# Fitting a minibinder around an exposed proline

A proline sits at the start of a helix on our target, a GAF domain-containing protein from an unclassified Flavobacterium. Around its ring lie isoleucines, a phenylalanine, a lysine and a stretch of strand. Our starting point is a minibinder of 63 residues.

The target: MIKPEKHILEKERLKALESYSILDSLPEEDYQNLTMIASQICETPIAQIVFIEDERQWVKSTIGLGSADTPRDLTFCGHAINDPNNFMIVPDARNDVRFQDNPLVIGQPNIVFYAGVPLKSRQGLPLGTICVIDHKPKILSPIQIKSLKALSEQAMKLLELRLNKQELEESLISL

The starting binder: MREKLEMLLEGFDELDLDDPEDQRLVAQSVRAQLGPDLDPEEAAEFFKENGYDFSIEVFEAAQ

Backbone model:
């Protein structure tokens, strides 16, 4: 098993993540809808929107798996946020040196296929991923990958809107 | 290889393959899922047979 590295701009990344005040927030239907669409487009039983904090992966929305935190060292998404192509696909984790010994692969939930697209701030800092997961090997078509990238952009627009709404509400209270 | 390449053709009519970004997406998708076992000439010929004329350099750059 190969643990994910910290991002090259990790301090800046964490500061950006904190600025959105998203961690440990309540479930929101708009994010759940994007997760459901990702699952349907990629034909996978599992999809998630997650954020990578310093030591943990936190689940904002999920289909097919629970929402419990995962230690960052065990995550696929911890690798995905460092991917130079801005998406990471693992067609079969059992044949990937990074993951073949991973507890999430050799034990429950028995991950086999993973694809994840980073959720990037306007400054290009990766905060987390939208990802799809399957228990059997899979190949995604370019249009499925393009669709997942479009969903990642929509997730970031939701995050920006959420922050703007909070800032407006705070301003109105101050009047 | 060819079977995996056929799986990648799904949904190509939804792409704008005159757009360099969509061409790069195709090349990156092939590289990410087929890896160093990719033969750039075989990939370029496969797509040409299916009506998509990518230069071999698109697939070579993906390696």
């Amino acid at each position: 098993m190969i643990k994910p590295e910290k991002h090259i701009l990790e301090k800046e990344r964490l500061k950006a993540l904190e600025s959105y005040s998203i961690l440990d927030s309540l479930p929101e239907e708009d994010y759940q809808n994007l997760t459901m669409i990702a699952s349907q487009i990629c034909e996978t039983p599992i999809a998630q929107i997650v954020f990578i904090e310093d030591e943990r992966q936190w689940v904002k929305s999920t289909i097919g798996l629970g929402s419990a935190d995962t230690p960052r060292d065990l995550t696929f998404c911890g690798h995905a946020i460092n991917d130079p192509n801005n998406f990471m696909i693992v067609p079969d984790a059992r044949n990937d040196v990074r993951f073949q010994d991973n507890p999430l692969v050799i034990g429950q939930p028995n991950i086999v296929f993973y694809a994840g697209v980073p959720l990037k701030s306007r400054q290009g800092l990766p905060l987390g991923t939208i990802c799809v997961i399957d228990h059997k090997p899979k190949i995604l078509s370019p249009i499925q990958i393009k669709s997942l990238k479009a969903l990642s952009e929509q997730a970031m627009k939701l995050l920006e809107l959420r922050l703007n709404k909070q800032e407006l509400e705070e301003s109105l209270i101050s009047l | 290889m060819r079977e995996k390449l056929e799986m990648l053709l799904e949904g190509f009519d939804e792409l704008d393959l005159d757009d360099p970004e969509d061409q790069r997406l195709v090349a990156q998708s092939v590289r990410a899922q087929l890896g160093p076992d990719l033969d750039p000439e075989e990939a370029a010929e496969f797509f040409k047979e299916n009506g998509y004329d990518f230069s071999i350099e698109v697939f070579e750059a993906a390696q």

Every structure and outcome here is computed, so better binding means a better predicted interface, with no experiment behind it.

The proline is P142. In the starting model, the binder's first helix lies against target I139 and P142, the following loop runs past S141, P142 and I143, and the second helix spans the site from K146 to I89. Each design modifies the best one so far, which we call the reference, and is judged against it.

## The loop and helices around P142

Binder L15 rests on target I143, and binder R31 hydrogen-bonds to target N85. What happens to affinity with L15->M/R31->L? Predicted affinity holds about steady, and the reference stays. M15 reaches target P142 and K146 as well as I143, but L31 finds no lasting partner and binder L25 slips off P142. Gains and losses may cancel.

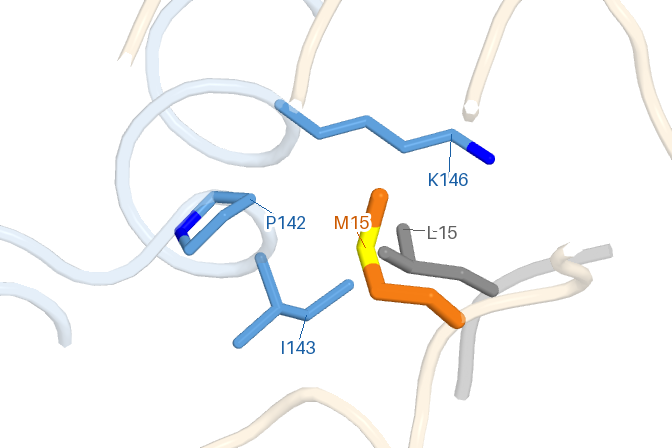
L15->M, with the old side chain gray, the new one orange, and target P142, I143 and K146 blue. Each close-up shows one of several predicted models, with close polar atoms joined by dashes; some don't hold up in repeat predictions, and the text doesn't count them.

Near L15 and its partner I143, binder D22 forms a salt bridge with target K146, and binder L25 lies against P142, I145 and K146. Would L15->Y/D22->V/L25->M be expected to raise or lower binding? Lower it, most likely, and we keep none of it. No reliable pose emerges. Valine cannot form the salt bridge, a plausible cost, though any of the three replacements could be responsible.

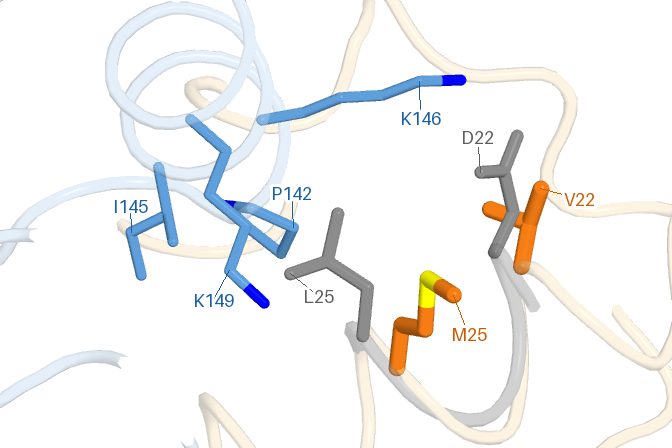
L25->M and D22->V laid onto the reference pose, beside target P142, I145, K146 and K149.

Binder L8 touches target I139 and P142, while binder E14 leans on I143. Should we worry that L8->R/E14->L might wreck binding? Yes, binding is predicted to worsen, so the reference stands. The binder's placement becomes uncertain. Arginine would bring a charge onto a nonpolar patch, which makes it the likelier culprit.

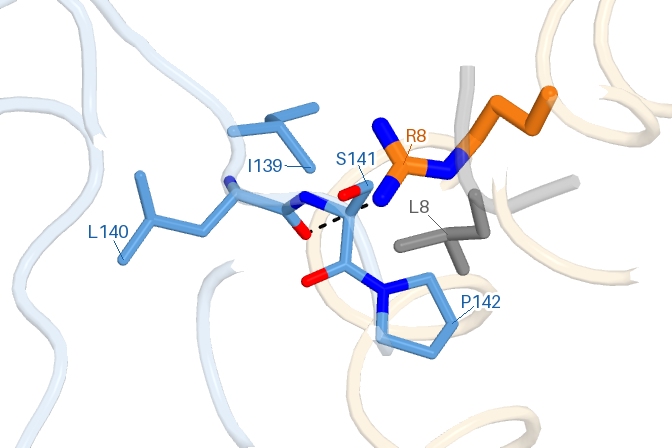
L8->R beside target I139, L140, S141 and P142.

Binder G11 only grazes target I143, whereas binder Q33 nestles among I89, P91, I139 and L140 and hydrogen-bonds to the L140 backbone. Assume we introduce G11->N/Q33->E. Is binding predicted to drop? Yes, it is, with no dependable pose, and we discard the pair. Glutamate has glutamine's shape but lacks its hydrogen-bond donor, which may matter here. Losing glycine could also strain the loop.

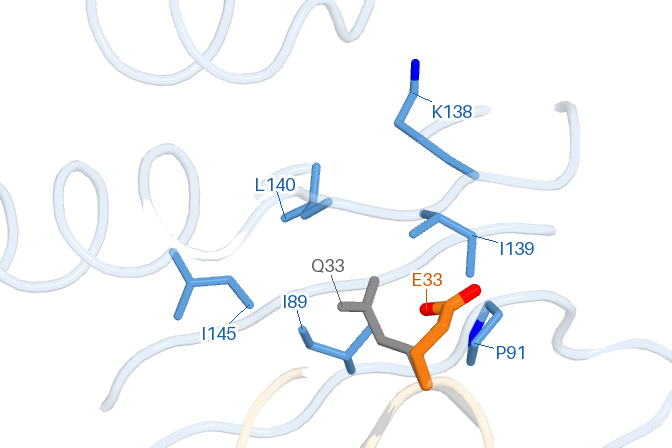
Q33->E laid onto the reference pose, among target I89, P91, I139 and L140.

## From F87 across to I143

Binder S29 brushes target F87, P142 and I145, and binder N50, in the third helix, has no lasting target contact. What does S29->T/N50->A do to affinity? Predicted affinity rises, and this design becomes the reference. T29 now presses on P142, while A50 stays out of contact. Threonine's extra methyl group plausibly fills a gap beside the ring, though alanine may also help by favoring its helix.

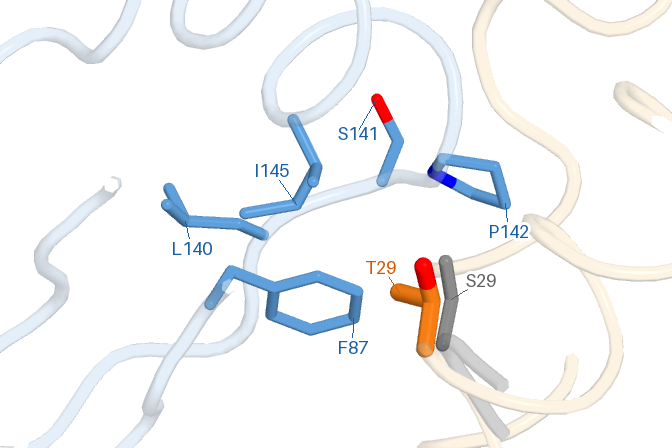
S29->T beside target F87, P142 and I145.

Next door, binder Q28 lies against target N85 and F87. Would Q28->F be expected to strengthen or weaken binding? Weaken it, most likely, so glutamine stays. The binder adopts a different pose, with F28 against the target's M36, I37, Q40 and I41. An exposed aromatic ring may favor a competing patch at the expense of the original fit.

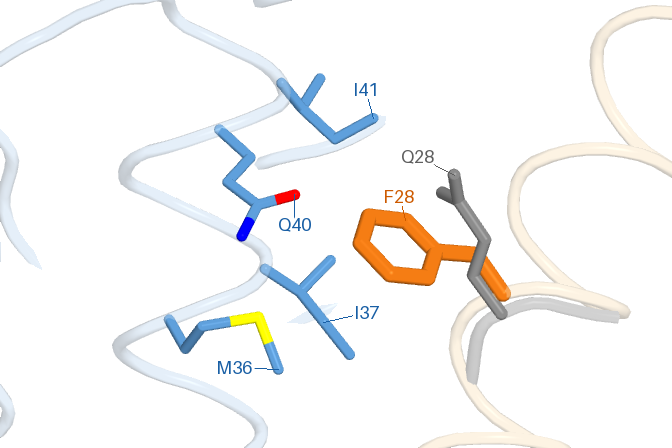
Q28->F with the old binder laid onto the new pose, beside target M36, I37, Q40 and I41.

In the reference, binder E10 just skims target S141 and I143, and binder D18 has no regular partner on the target. Is E10->V/D18->S cause for concern? No, it seems to leave predicted binding alone, and the reference is unchanged. V10 makes a backbone hydrogen bond to S141, a bond that needs no particular side chain and brings no evident gain.

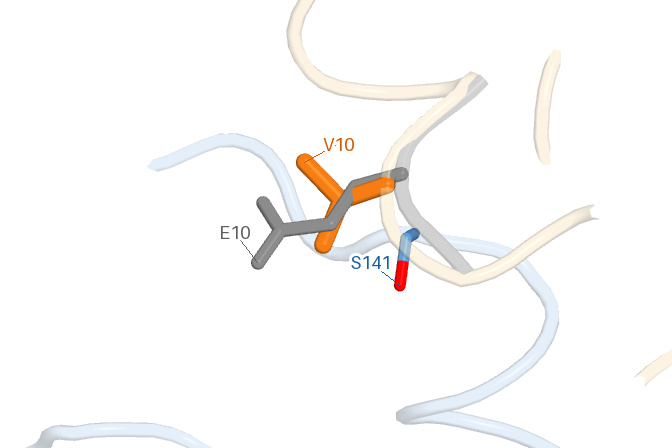
E10->V beside target S141.

Along that binder loop, G11 grazes target I143, F12 covers P142 and L15 rests on I143. Suppose we make G11->L/F12->Y/L15->N. Is binding predicted to drop? Yes, steeply, and the design is set aside without a trustworthy pose. Two nonpolar contacts become more polar just as a flexible glycine disappears, so both packing and loop shape may suffer.

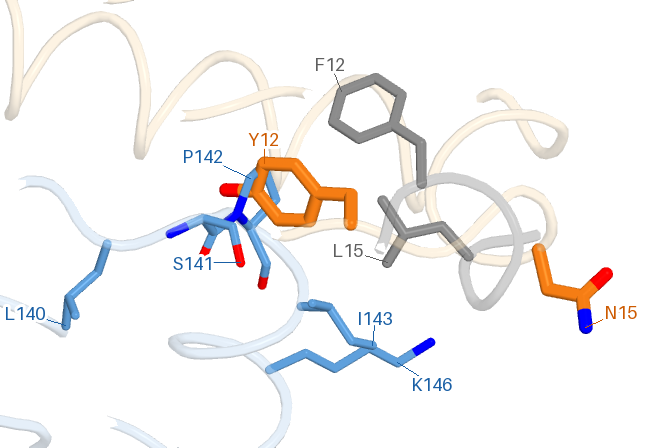
F12->Y and L15->N laid onto the reference pose, near target P142, I143 and K146.

Binder L8 still sits on target I139 and P142, while binder A62, in the fourth helix, is outside the interface. What happens to affinity with L8->F/A62->S? Predicted affinity falls sharply, and neither replacement is kept. The binder cannot be placed with confidence. A rigid phenyl ring may be too bulky for leucine's space, although the serine's effect is not separated out.

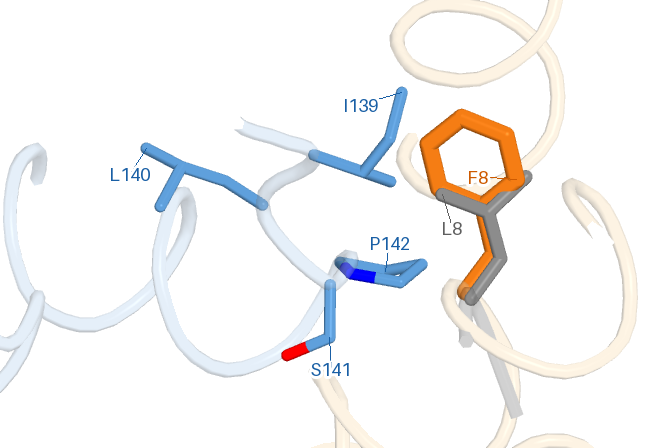
L8->F laid onto the reference pose, beside target I139, L140, S141 and P142.

Now take binder D22, paired with target K146; binder L25, against F87, P142, I145 and K146; and binder Q33, bonded to the L140 backbone in its niche. Should we expect D22->T/L25->M/Q33->E to raise or lower binding? Lower it greatly, most likely, so the reference stands. No convincing pose remains, perhaps because salt bridge, packing and hydrogen bond are all disturbed together. L25->M and Q33->E have each appeared in an earlier losing design, but never alone.

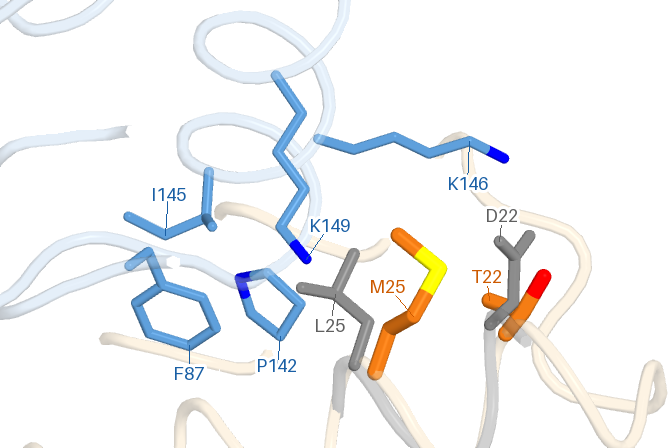
L25->M and D22->T laid onto the reference pose, near target F87, P142, I145 and K146.

## The strand at I89 and the nearby isoleucines

Binder A32 touches target I89 with its small side chain. Should we fear that A32->Q will spoil binding? No, it is predicted to enhance it, and we have a new reference. Q32 hydrogen-bonds to the backbone of target F87 and I89 and lies against F87. This replacement comes alone, so it earns the credit. The likely reason is that glutamine reaches the exposed backbone with an amide that can both donate and accept hydrogen bonds.

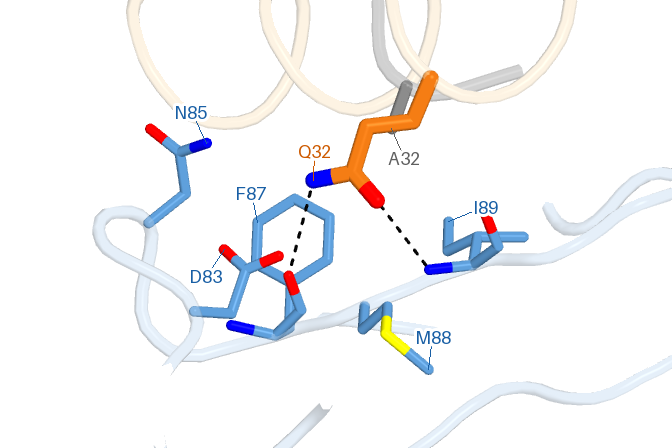
A32->Q beside target N85, F87, M88 and I89.

Binder L8 now touches only target I139, binder E14 leans on I143, and binder D13 has no stable target contact. Assume we introduce L8->I/D13->E/E14->L. Is binding predicted to drop? No, it is predicted to rise, and all three carry forward. I8 touches both I139 and P142, L14 lies on I143, and E13 remains free. Better matching of aliphatic surfaces is a reasonable explanation. E14->L also accompanied L8->R, which deepens our suspicion of that arginine.

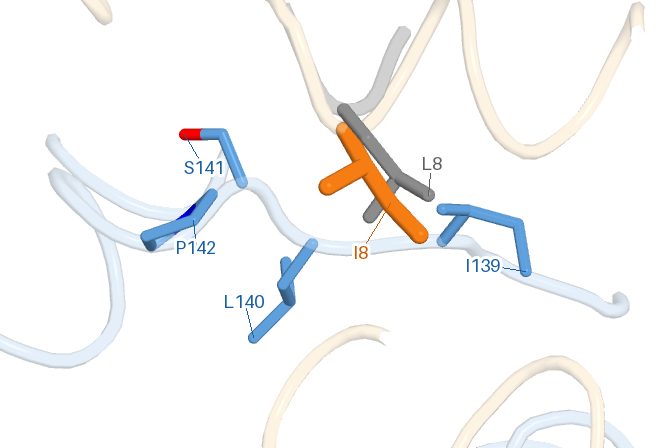
L8->I beside target I139, L140, S141 and P142.

Binder D18 still makes no lasting contact with the target. What happens to affinity with D18->S by itself? Computed affinity stays about level, and the reference keeps aspartate. Serine finds no partner either, so this loop position seems indifferent to the exchange.

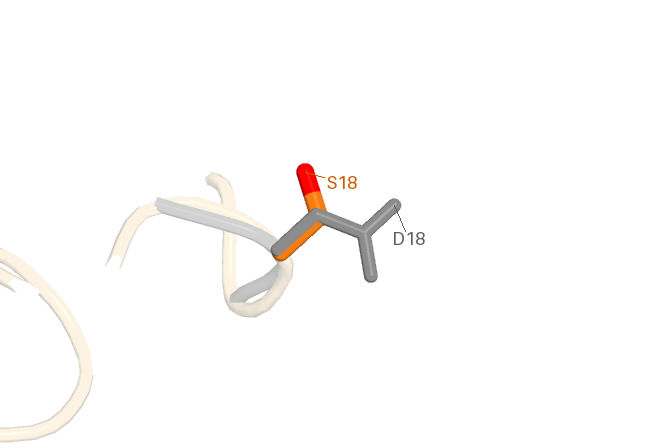
D18->S, with no target residue close enough to draw.

Binder V26 sits on target P142, and binder Q32 holds the backbone of F87 and I89. Would V26->N/Q32->W be expected to raise or lower binding? Lower it, most likely, and by a lot. We discard the design, which has no reliable pose. Asparagine would put a polar group against the proline, and tryptophan cannot reproduce glutamine's amide bonding. Either could explain the loss.

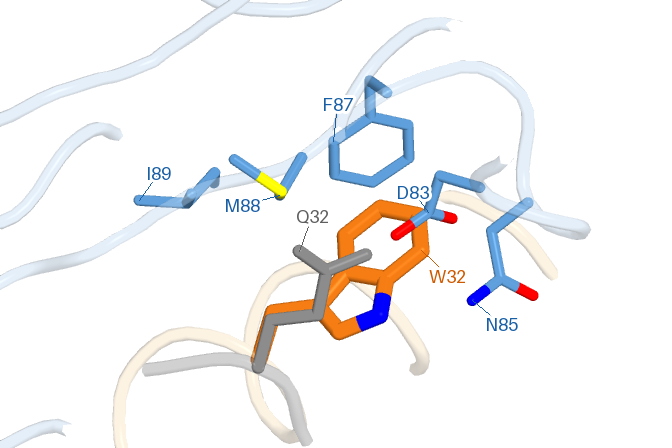
Q32->W laid onto the reference pose, beside target N85, F87, M88 and I89.

## The periphery and the proline patch

Binder D39 and S55 lie in loops, neither in regular contact with the target. Should we worry about D39->T/S55->D? No, modelled binding improves, and this becomes the reference. Neither new residue engages the target, so the contacts do not explain the gain. An effect on the binder's own fold is possible.

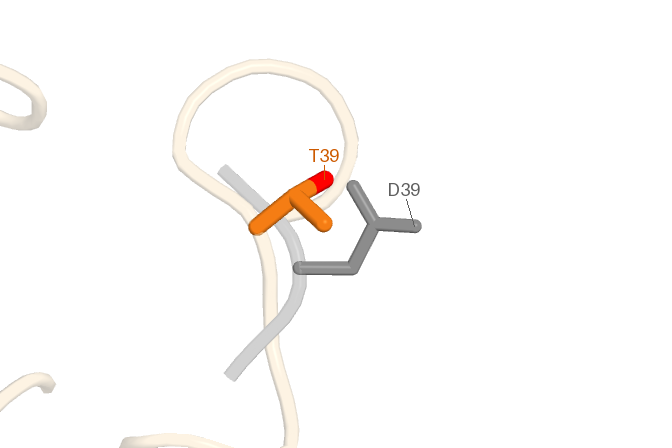
D39->T, with no target residue near enough to show.

Binder E10 now makes a backbone hydrogen bond to target S141, binder Q32 bonds to F87 and I89, and binder A44 lies off the interface in the third helix. Suppose we make E10->P/Q32->S/A44->I. Is binding predicted to drop? Yes, it is, and the reference stays. P10 only skims S141 and I143, S32 scarcely reaches F87 and I89, and I44 has no target partner. Elsewhere, binder I8 leaves I139, L25 leaves F87, and Q28 loses a hydrogen bond to N85. Serine is probably too short to stand in for glutamine, and proline may reshape the loop.

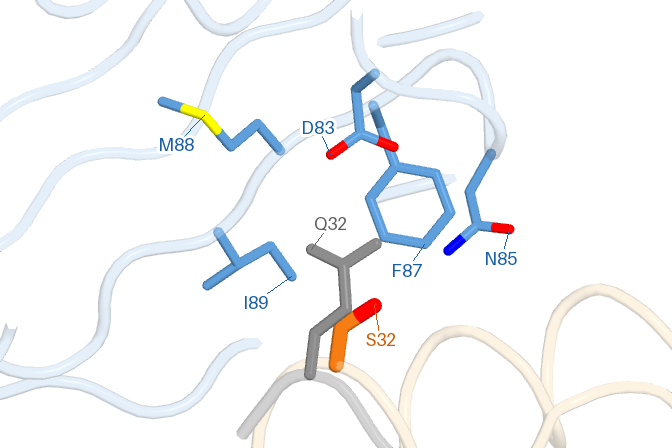
Q32->S beside target N85, F87, M88 and I89.

Return to binder V26, resting on target P142. What happens to affinity with V26->Y alone? Predicted affinity falls a long way, so valine stays. Y26 still touches P142, but binder L15 shifts from I143 to P142, and binder D22 loses its packing against K146. The large ring seems to keep its own contact while disturbing its neighbors.

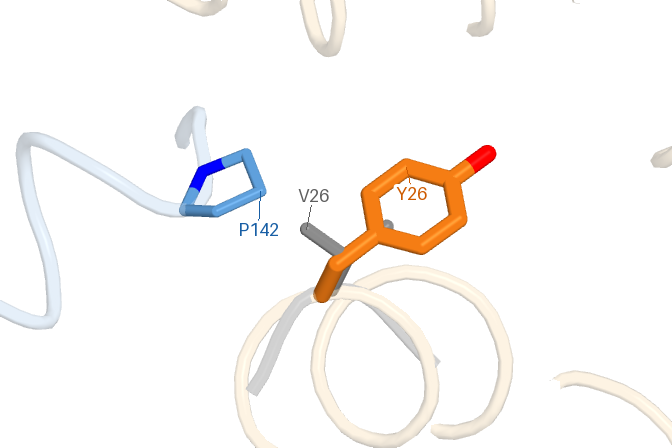
V26->Y beside target P142.

Binder E10 has its backbone bond to target S141, and binder L14 lies on I143. Would E10->L/L14->V be expected to help or hurt binding? Hurt it, most likely, and neither is kept. Both contacts survive, but binder D22 again loses its packing on K146. The shorter valine may seat the loop differently, though the local contacts offer no clear explanation.

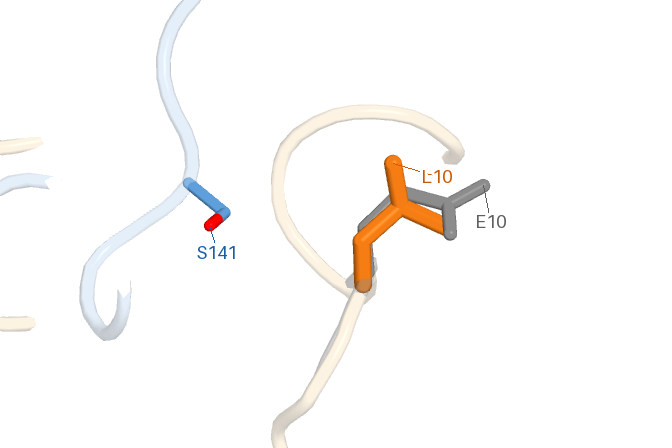
E10->L beside target S141.

With binder E10 still bonded to target S141, consider also binder A44 and I56, off the interface in the third and fourth helices. Should we worry that E10->D/A44->V/I56->L might wreck binding? No, it is predicted to improve it, and all three are kept. D10 gives up the hydrogen bond and merely brushes S141 and I143, while V44 and L56 stay out of contact. Binder L15 adds P142 to its contact with I143. A subtle resettling of the loop or fold may be responsible, but no single replacement can claim the gain.

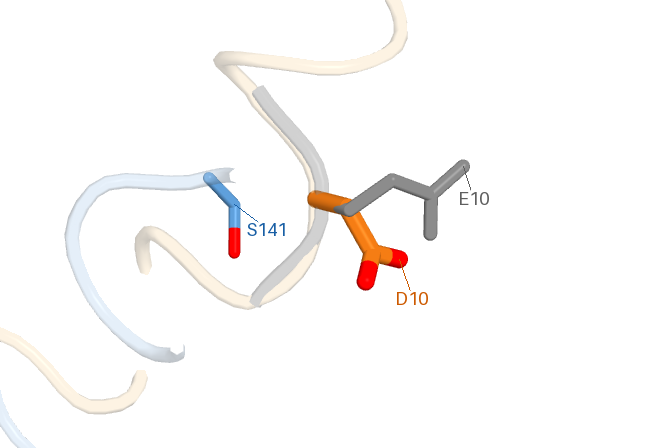
E10->D beside target S141.

## The whole interface

That design is the best overall, with a confidently modelled interface and far better predicted binding than the start. It carries L8->I/E10->D/D13->E/E14->L/S29->T/A32->Q/D39->T/A44->V/N50->A/S55->D/I56->L.

Its sequence: MREKLEMILDGFELLDLDDPEDQRLVAQTVRQQLGPDLTPEEAVEFFKEAGYDFDLEVFEAAQ

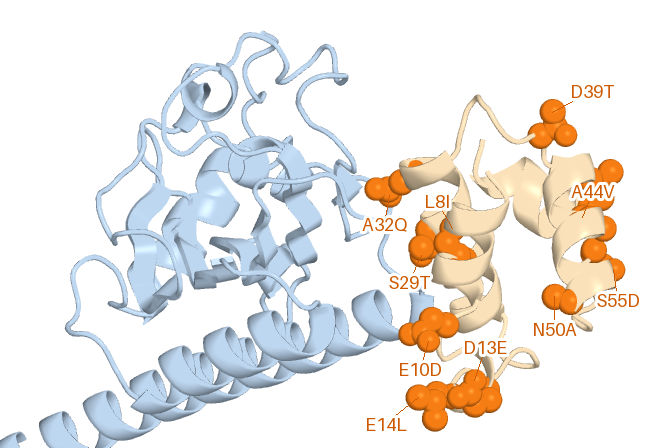
The final complex, with the target pale blue, the binder pale orange, and side chains that differ from the start as orange spheres.

So what does this target want? The predictions favor a snug, largely nonpolar collar around target P142, built from binder I8, F12, L15, L25, V26 and T29. On either side, binder K4, M7 and I8 cover target I139, and binder L14 and L15 cover I143. Binder L25 also extends to target F87, I145 and K146. Moderate, branched side chains suit positions 8, 26 and 29.

Around that collar, the predictions favor polar groups with suitable reach: an acid at binder 22 for target K146, and glutamines at binder 28, 32 and 33 for N85, the F87 and I89 backbone, and the L140 backbone respectively. The evidence is cleanest for V26, Q28 and Q32, each examined through a single replacement. The backbone bond from binder 10 to target S141 appears dispensable, and positions outside the interface can still matter.

The predictions argue against aromatic rings at binder 26 and 28. Less certainly, because those replacements come in groups, they also disfavor a charge or a ring at 8, a much shorter or bulkier residue at 32, an acid at 33, loss of the acid at 22, and more polar side chains at 12, 15 and 26.